Mutating a nanobody against a Sphingobium KTSC domain-containing protein

The target was the KTSC domain-containing protein from Sphingobium: MIERVTFDDEAHTLCISFRQTGKYLYYDVPAIIFDELCKAVSVGTFFNEQIRGRFACRRDPERRHFGPTD

The starting nanobody, numbered sequentially rather than by an antibody scheme, was: EVQLVESGGGLVQPGGSLRLSCAASGFTFSSYNAIGWVRRAPGKGEELVARLEPKSGTTSYADSVKGRFTISADISKNTAYLQMNSLRVEDTAVYYCAKWVIDYGGTRTLEIYWGQGTLVTVSS

Structure prediction before any mutation:
Amino acid sequence: MIERVTFDDEAHTLCISFRQTGKYLYYDVPAIIFDELCKAVSVGTFFNEQIRGRFACRRDPERRHFGPTD
Amino acid sequence: EVQLVESGGGLVQPGGSLRLSCAASGFTFSSYNAIGWVRRAPGKGEELVARLEPKSGTTSYADSVKGRFTISADISKNTAYLQMNSLRVEDTAVYYCAKWVIDYGGTRTLEIYWGQGTLVTVSS
């Protein structure tokens, strides 16, 4: 399950935080992708169909989680 | 700390009805919120069941539930409801409440807060 998505308009970088697997950075992402994700019927399905495997990505080594323990 | 607590699940016969509730606690936000229900049937991935944008009144439903399920909300209490009518065996799933918080400030952010889920079993 996706818990948080941030988009940096200047860097064109999408950061996705998953509940169980941590944070992933996606590079060279158009702003429209973030807008469509927010409107998607299913955020998880949109990710799998429109984001996963379509943009260069890496795992965020800091693995920040915006929950009670952080 | 934001928490979502689902209630109202249980066992019901085909053709029956249930009403799910999702109470949020912690802080409340902000211009571009949505609240809704996502379900996971055994051996299946996530399916968005219903989503409501309280500011605009816009609703969305999965095709499989249109005409049978109705989402509503009491915005002042951060509470959403899912009225499920004409239930079918294939509606059997764990139903999760979700709250979407969208912030268009300096960095665009979508946060999704998840409840722990409530089980709905539709069986003879």

All structures and outcomes here were computed predictions, and none was tested experimentally.

1. The first variant was R51K+I112N, with the starting nanobody as the template. R51 in CDR2 had hydrogen-bonded to the backbone of target C38, while I112 in CDR3 lay against target I2, E3 and V43 and shared a backbone hydrogen bond with E3. The variant scored far below the template. It could not be placed reliably on the target, and either the shorter basic side chain or the loss of a hydrophobic one could have been responsible.

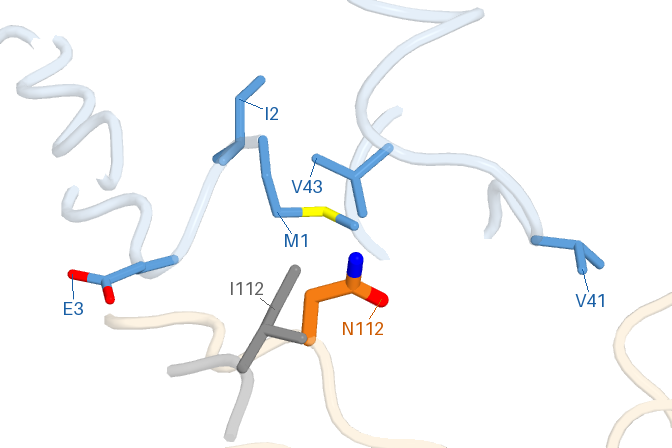
I112N beside target M1, I2, E3, V41 and V43, with the old side chain gray, the new one orange and target residues blue. These views use one predicted model apiece and draw its polar contacts as dashes; a bond that most other predictions lack is treated as absent in the text.

2. T109H+L110D changed neighboring CDR3 residues. T109 had touched target R4, and L110 had paired with the backbone of target V5 while contacting V5, F34 and C38. Predicted binding was much weaker, with no dependable docking. Putting a charge into the hydrophobic patch between the target's strand and helix was a plausible cause, though H109 may have contributed.

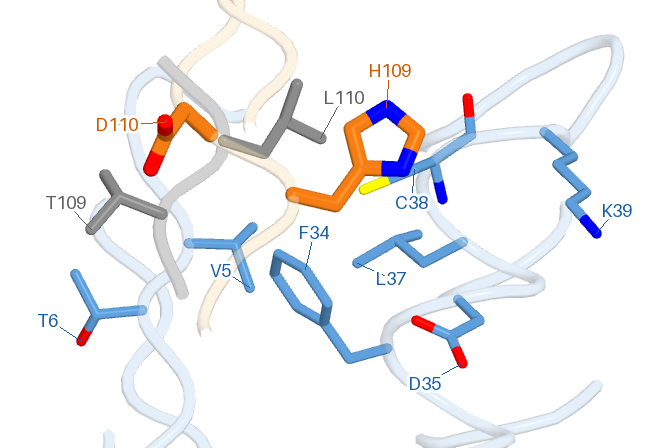
T109H+L110D, overlaid on the template's pose, with target V5, T6, F34, D35, L37, C38 and K39.

3. I112H replaced only the isoleucine facing target I2, E3 and V43. It ranked far worse, and the binding geometry was uncertain. A flat, polar imidazole was probably a poor match for the aliphatic side chains of I2 and V43.

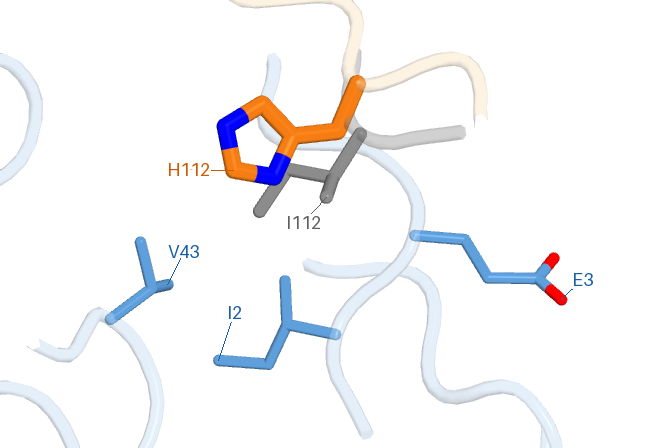
I112H with target I2, E3 and V43.

4. T107Y+L110E altered a CDR3 threonine resting on target T6 and the leucine next to target V5, F34 and C38. The pair came out behind in the prediction. No trustworthy complex emerged. A carboxylate in the hydrophobic patch was again suspect, but its effect could not be separated from the tyrosine's.

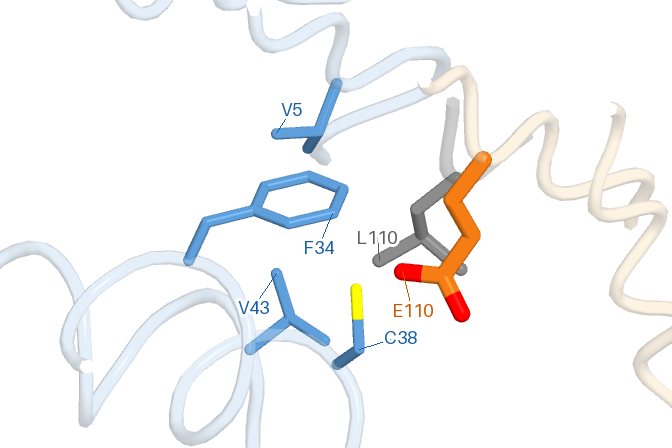
L110E with target V5, F34, C38 and V43.

5. W100Y exchanged a CDR3 tryptophan that only grazed target V43. The variant scored above the template and took its place. Y100 sat against V43, and framework G115 gained a backbone hydrogen bond to target R19. The smaller ring may have let the nanobody settle more closely.

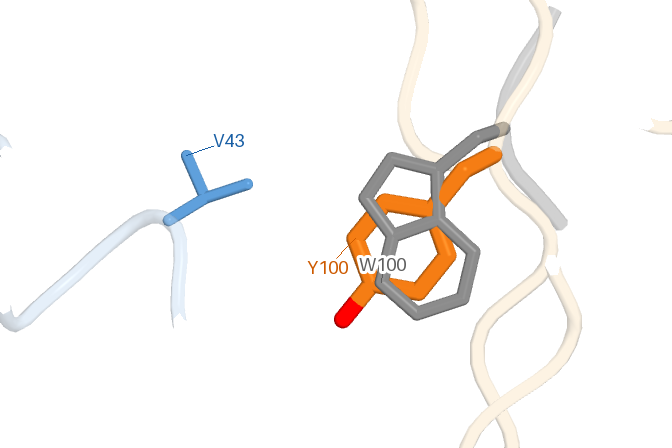
W100Y with target V43.

6. I112N, this time alone, changed the residue lying across target I2, E3 and V43. The predicted effect was strongly negative. N112 kept the E3 backbone bond and the V43 contact, and it hydrogen-bonded to the backbone of I2. However, the nanobody shifted, gaining contacts with target T6 and D8 while its R51 left target A40 and V41 and its Y100 left V43. The new polar bonds apparently could not replace isoleucine's hydrophobic fit.

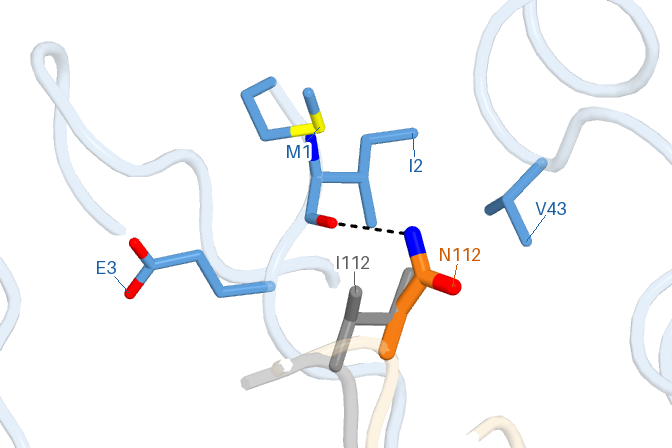
I112N with target M1, I2, E3 and V43.

7. R51L removed an arginine that, in this template, bonded to the backbone of target A40 and leaned on V41. Predicted binding was weaker. L51 made no consistent contact, presumably because leucine is shorter and its side chain cannot donate a hydrogen bond to that loop.

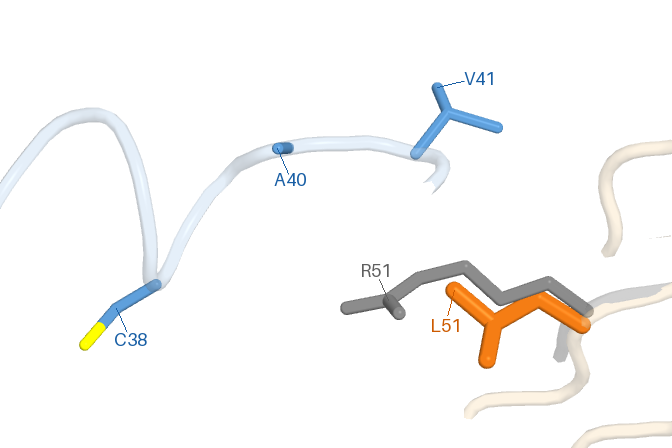
R51L with target C38, A40 and V41.

8. L110W enlarged the residue contacting target V5, F34, C38 and V43. The variant ranked worse. W110 retained those neighbors and the V5 backbone bond, but nanobody R51 lost target A40 and V41, and nanobody Y100 lost V43. The patch seemed to accept the bulky ring only at the expense of nearby contacts.

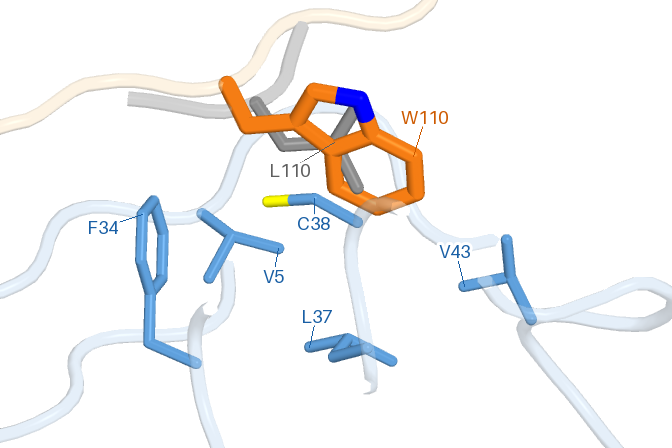
L110W with target V5, F34, L37, C38 and V43.

9. N33D changed a CDR1 residue with no regular target contact. It came out ahead in the prediction and joined W100Y in the template. D33 also stayed off the target. Framework E46 and L48 gained contacts with target M1 and S42, respectively, while nanobody L110 lost target C38. An indirect effect of the charge was possible, but the contacts gave no clear explanation.

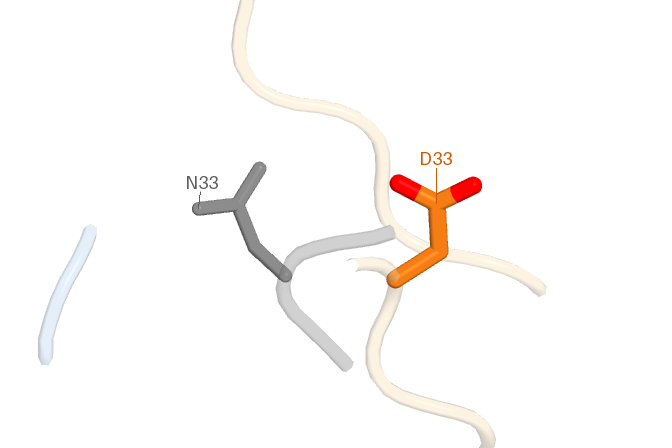
N33D, with no target residue near enough to draw.

10. T28S trimmed a methyl group from another CDR1 residue outside the interface. The prediction was essentially unchanged, and the template kept T28. Serine found no target partner either, which probably explained the indifference.

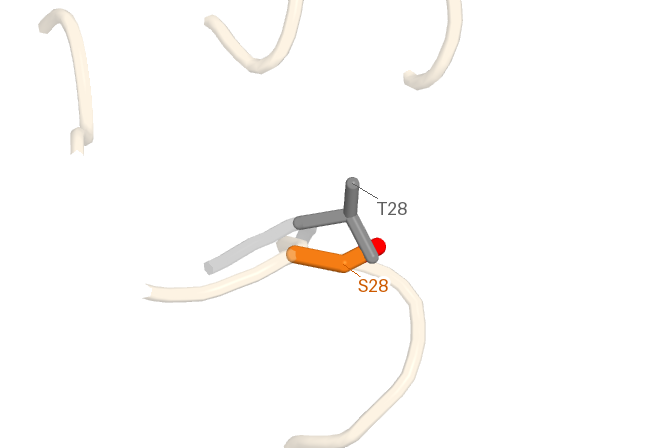
T28S, with no target residue within drawing range.

11. R51N replaced the arginine that now bonded to the backbones of target A40 and V41 and rested against V41. This variant scored far below the template. N51 had no lasting contact, and nanobody S60 also lost V41. Asparagine can donate hydrogen bonds, so arginine's reach or charge likely mattered too.

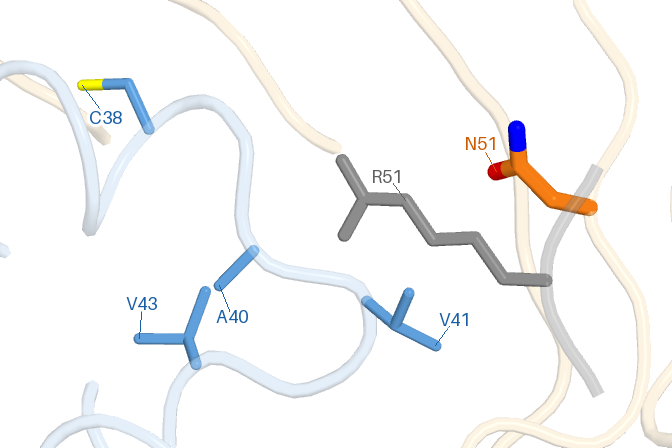
R51N with target C38, A40, V41 and V43.

12. E111Y changed a CDR3 glutamate that lay along target R4 and formed a salt bridge with it. It ranked about level with the template and was not kept. Y111 still contacted R4, suggesting that the salt bridge was dispensable or that the ring made up for it.

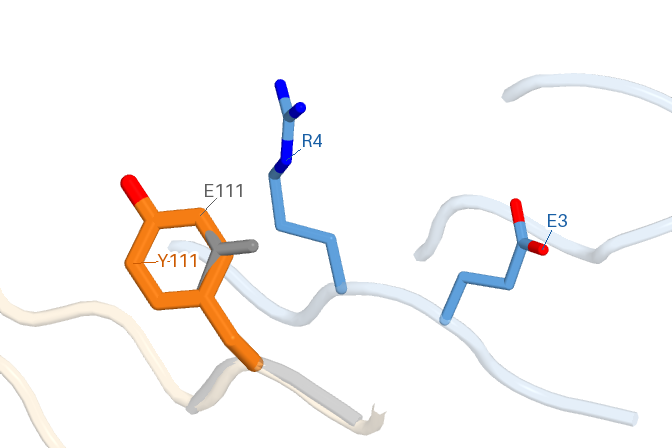
E111Y with target E3 and R4.

13. Y100S+I112F altered two residues touching target V43, with I112 also meeting target I2 and E3. Predicted binding was far weaker. S100 lost contact, whereas F112 kept isoleucine's partners. Nanobody T107 gained target F7 and L110 gained F34 and C38, but nanobody R51 and S60 came away from the target loop around V41. Shrinking one side chain and enlarging the other may have tilted the interface.

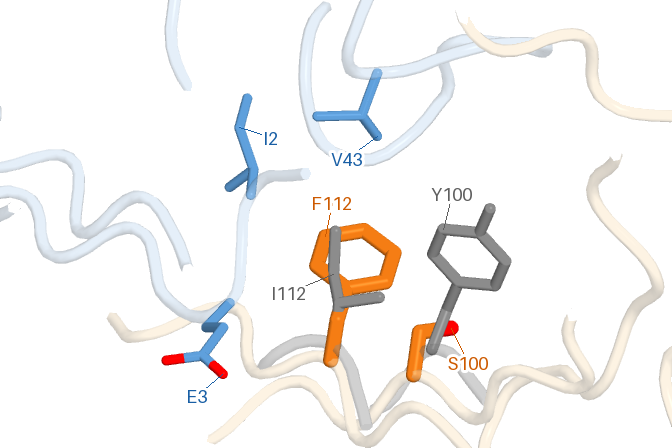
Y100S+I112F with target I2, E3 and V43.

14. D33N+K55S restored the original CDR1 asparagine and replaced a CDR2 lysine, both at positions without stable target contacts. The predicted effect was negative. Neither new residue engaged the target, although nanobody L110 regained target C38. The result fitted the earlier advantage of D33, but K55S was never tested alone.

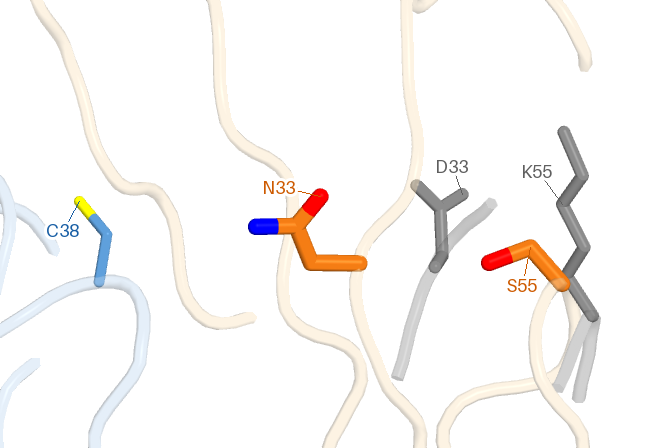
D33N+K55S with target C38.

15. L110N changed the leucine that, in this template, touched target V43 and paired with the backbone of V5. It came out far behind in the prediction. N110 contacted target F34 but lost the backbone pairing. Nanobody E46 traded target M1 for a bond to the G44 backbone, and nanobody R51 lost its A40 bond and V41 packing. Even an uncharged polar group of about leucine's size seemed unsuited to this patch.

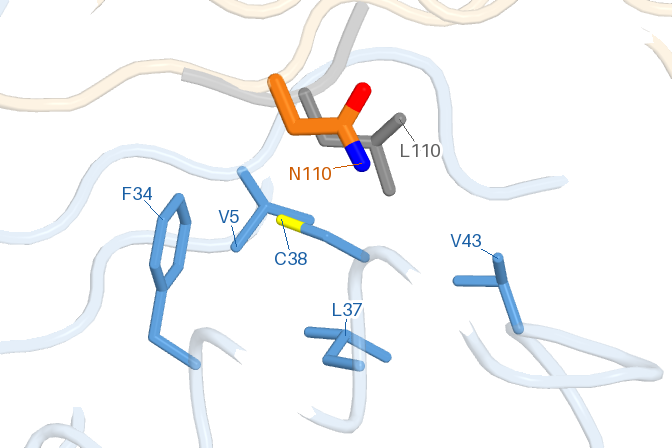
L110N with target V5, F34, L37, C38 and V43.

16. I112F, now with Y100 intact, replaced the isoleucine against target I2, E3 and V43. It ranked far worse and gave no reliable binding mode. Phenylalanine was therefore damaging in the prediction even without Y100S, which suggested that this site needed a compact shape as well as hydrophobicity.

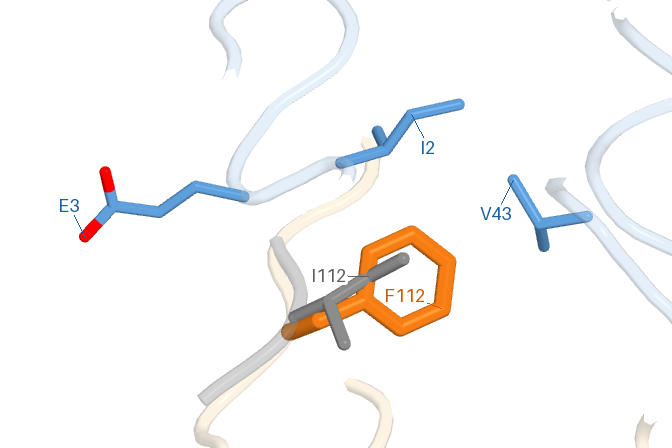
I112F with target I2, E3 and V43.

17. R51W put an indole in place of the arginine bonded to target A40 and V41. The variant scored far below the template. W51 did not engage the target, and nanobody E46, S60 and Y100 lost target M1, V41 and V43, respectively. Like leucine and asparagine, tryptophan probably could not mimic a long, flexible side chain tipped with charged hydrogen-bond donors.

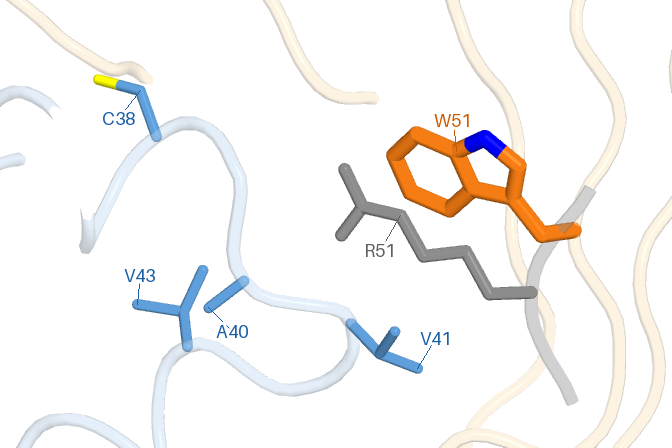
R51W with target C38, A40, V41 and V43.

18. T107S pared down the CDR3 threonine resting on target T6. Predicted binding was about the same, so T107 stayed. S107 only brushed T6, and nanobody L110 regained target C38. The threonine's methyl group appeared to contribute little.

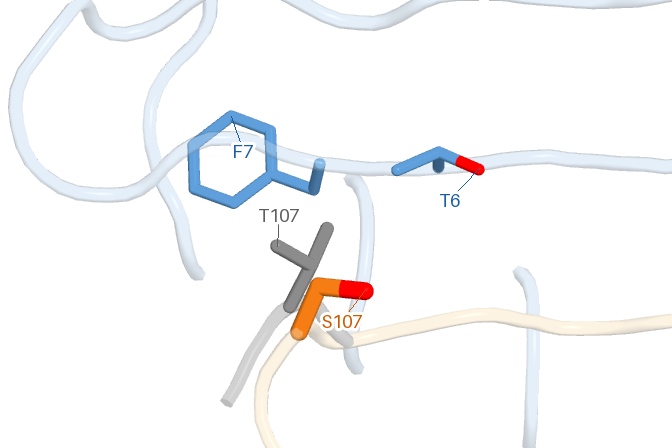
T107S with target T6 and F7.

19. D103Y+E111R replaced two acidic CDR3 residues: D103, which had no consistent target contact, and E111, the salt-bridge partner of target R4. The pair ranked better and was carried into the template. Y103 remained off the target, while R111 hydrogen-bonded to the backbone of target E3 and lay against R4 despite their like charges. The new bond may have outweighed the repulsion, or Y103 may have influenced the loop, but neither mutation was tested alone.

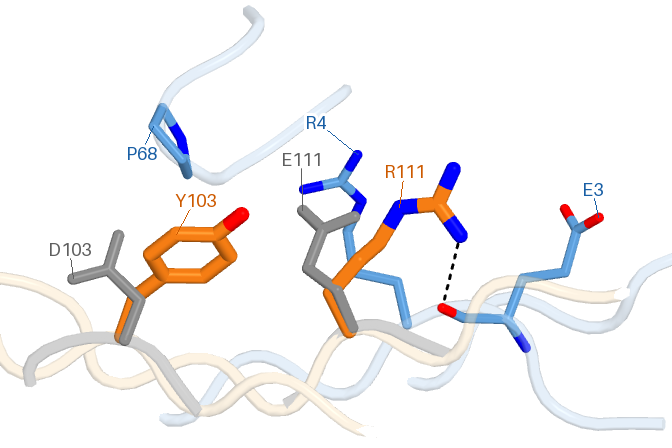
D103Y+E111R with target E3, R4 and P68.

The best design was N33D+W100Y+D103Y+E111R, which ranked far better than the start and had a confidently predicted interface. Its sequence was: EVQLVESGGGLVQPGGSLRLSCAASGFTFSSYDAIGWVRRAPGKGEELVARLEPKSGTTSYADSVKGRFTISADISKNTAYLQMNSLRVEDTAVYYCAKYVIYYGGTRTLRIYWGQGTLVTVSS

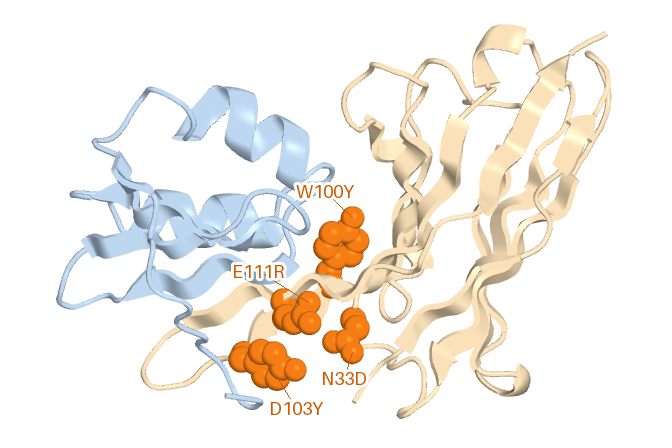
The final complex, with the target pale blue, the nanobody pale orange and the side chains that differ from the start as orange spheres.

Overall, the predictions favored a CDR3 running along the target's N-terminal strand, with nanobody R108, L110 and I112 making backbone hydrogen bonds to target F7, V5 and E3. Medium-sized aliphatic side chains did best at 110 and 112, and every variant with a polar, acidic or aromatic residue there fell behind. Nanobody position 51 favored arginine, which reached the backbone of target A40 and V41 where leucine, asparagine and tryptophan did not. At position 100, facing target V43, tyrosine was preferred to tryptophan.

Nanobody R108 also formed salt bridges with target D9 and D35, and framework E46, Y96 and W114 surrounded target M1, but these residues were never varied. Nanobody positions 28 and 107 tolerated serine, and 111 did not need its salt bridge. The predictions also favored D33 and the Y103/R111 pair, for less certain reasons. The changes they most consistently disfavored were added polarity or bulk at 110 and 112 and the loss of R51.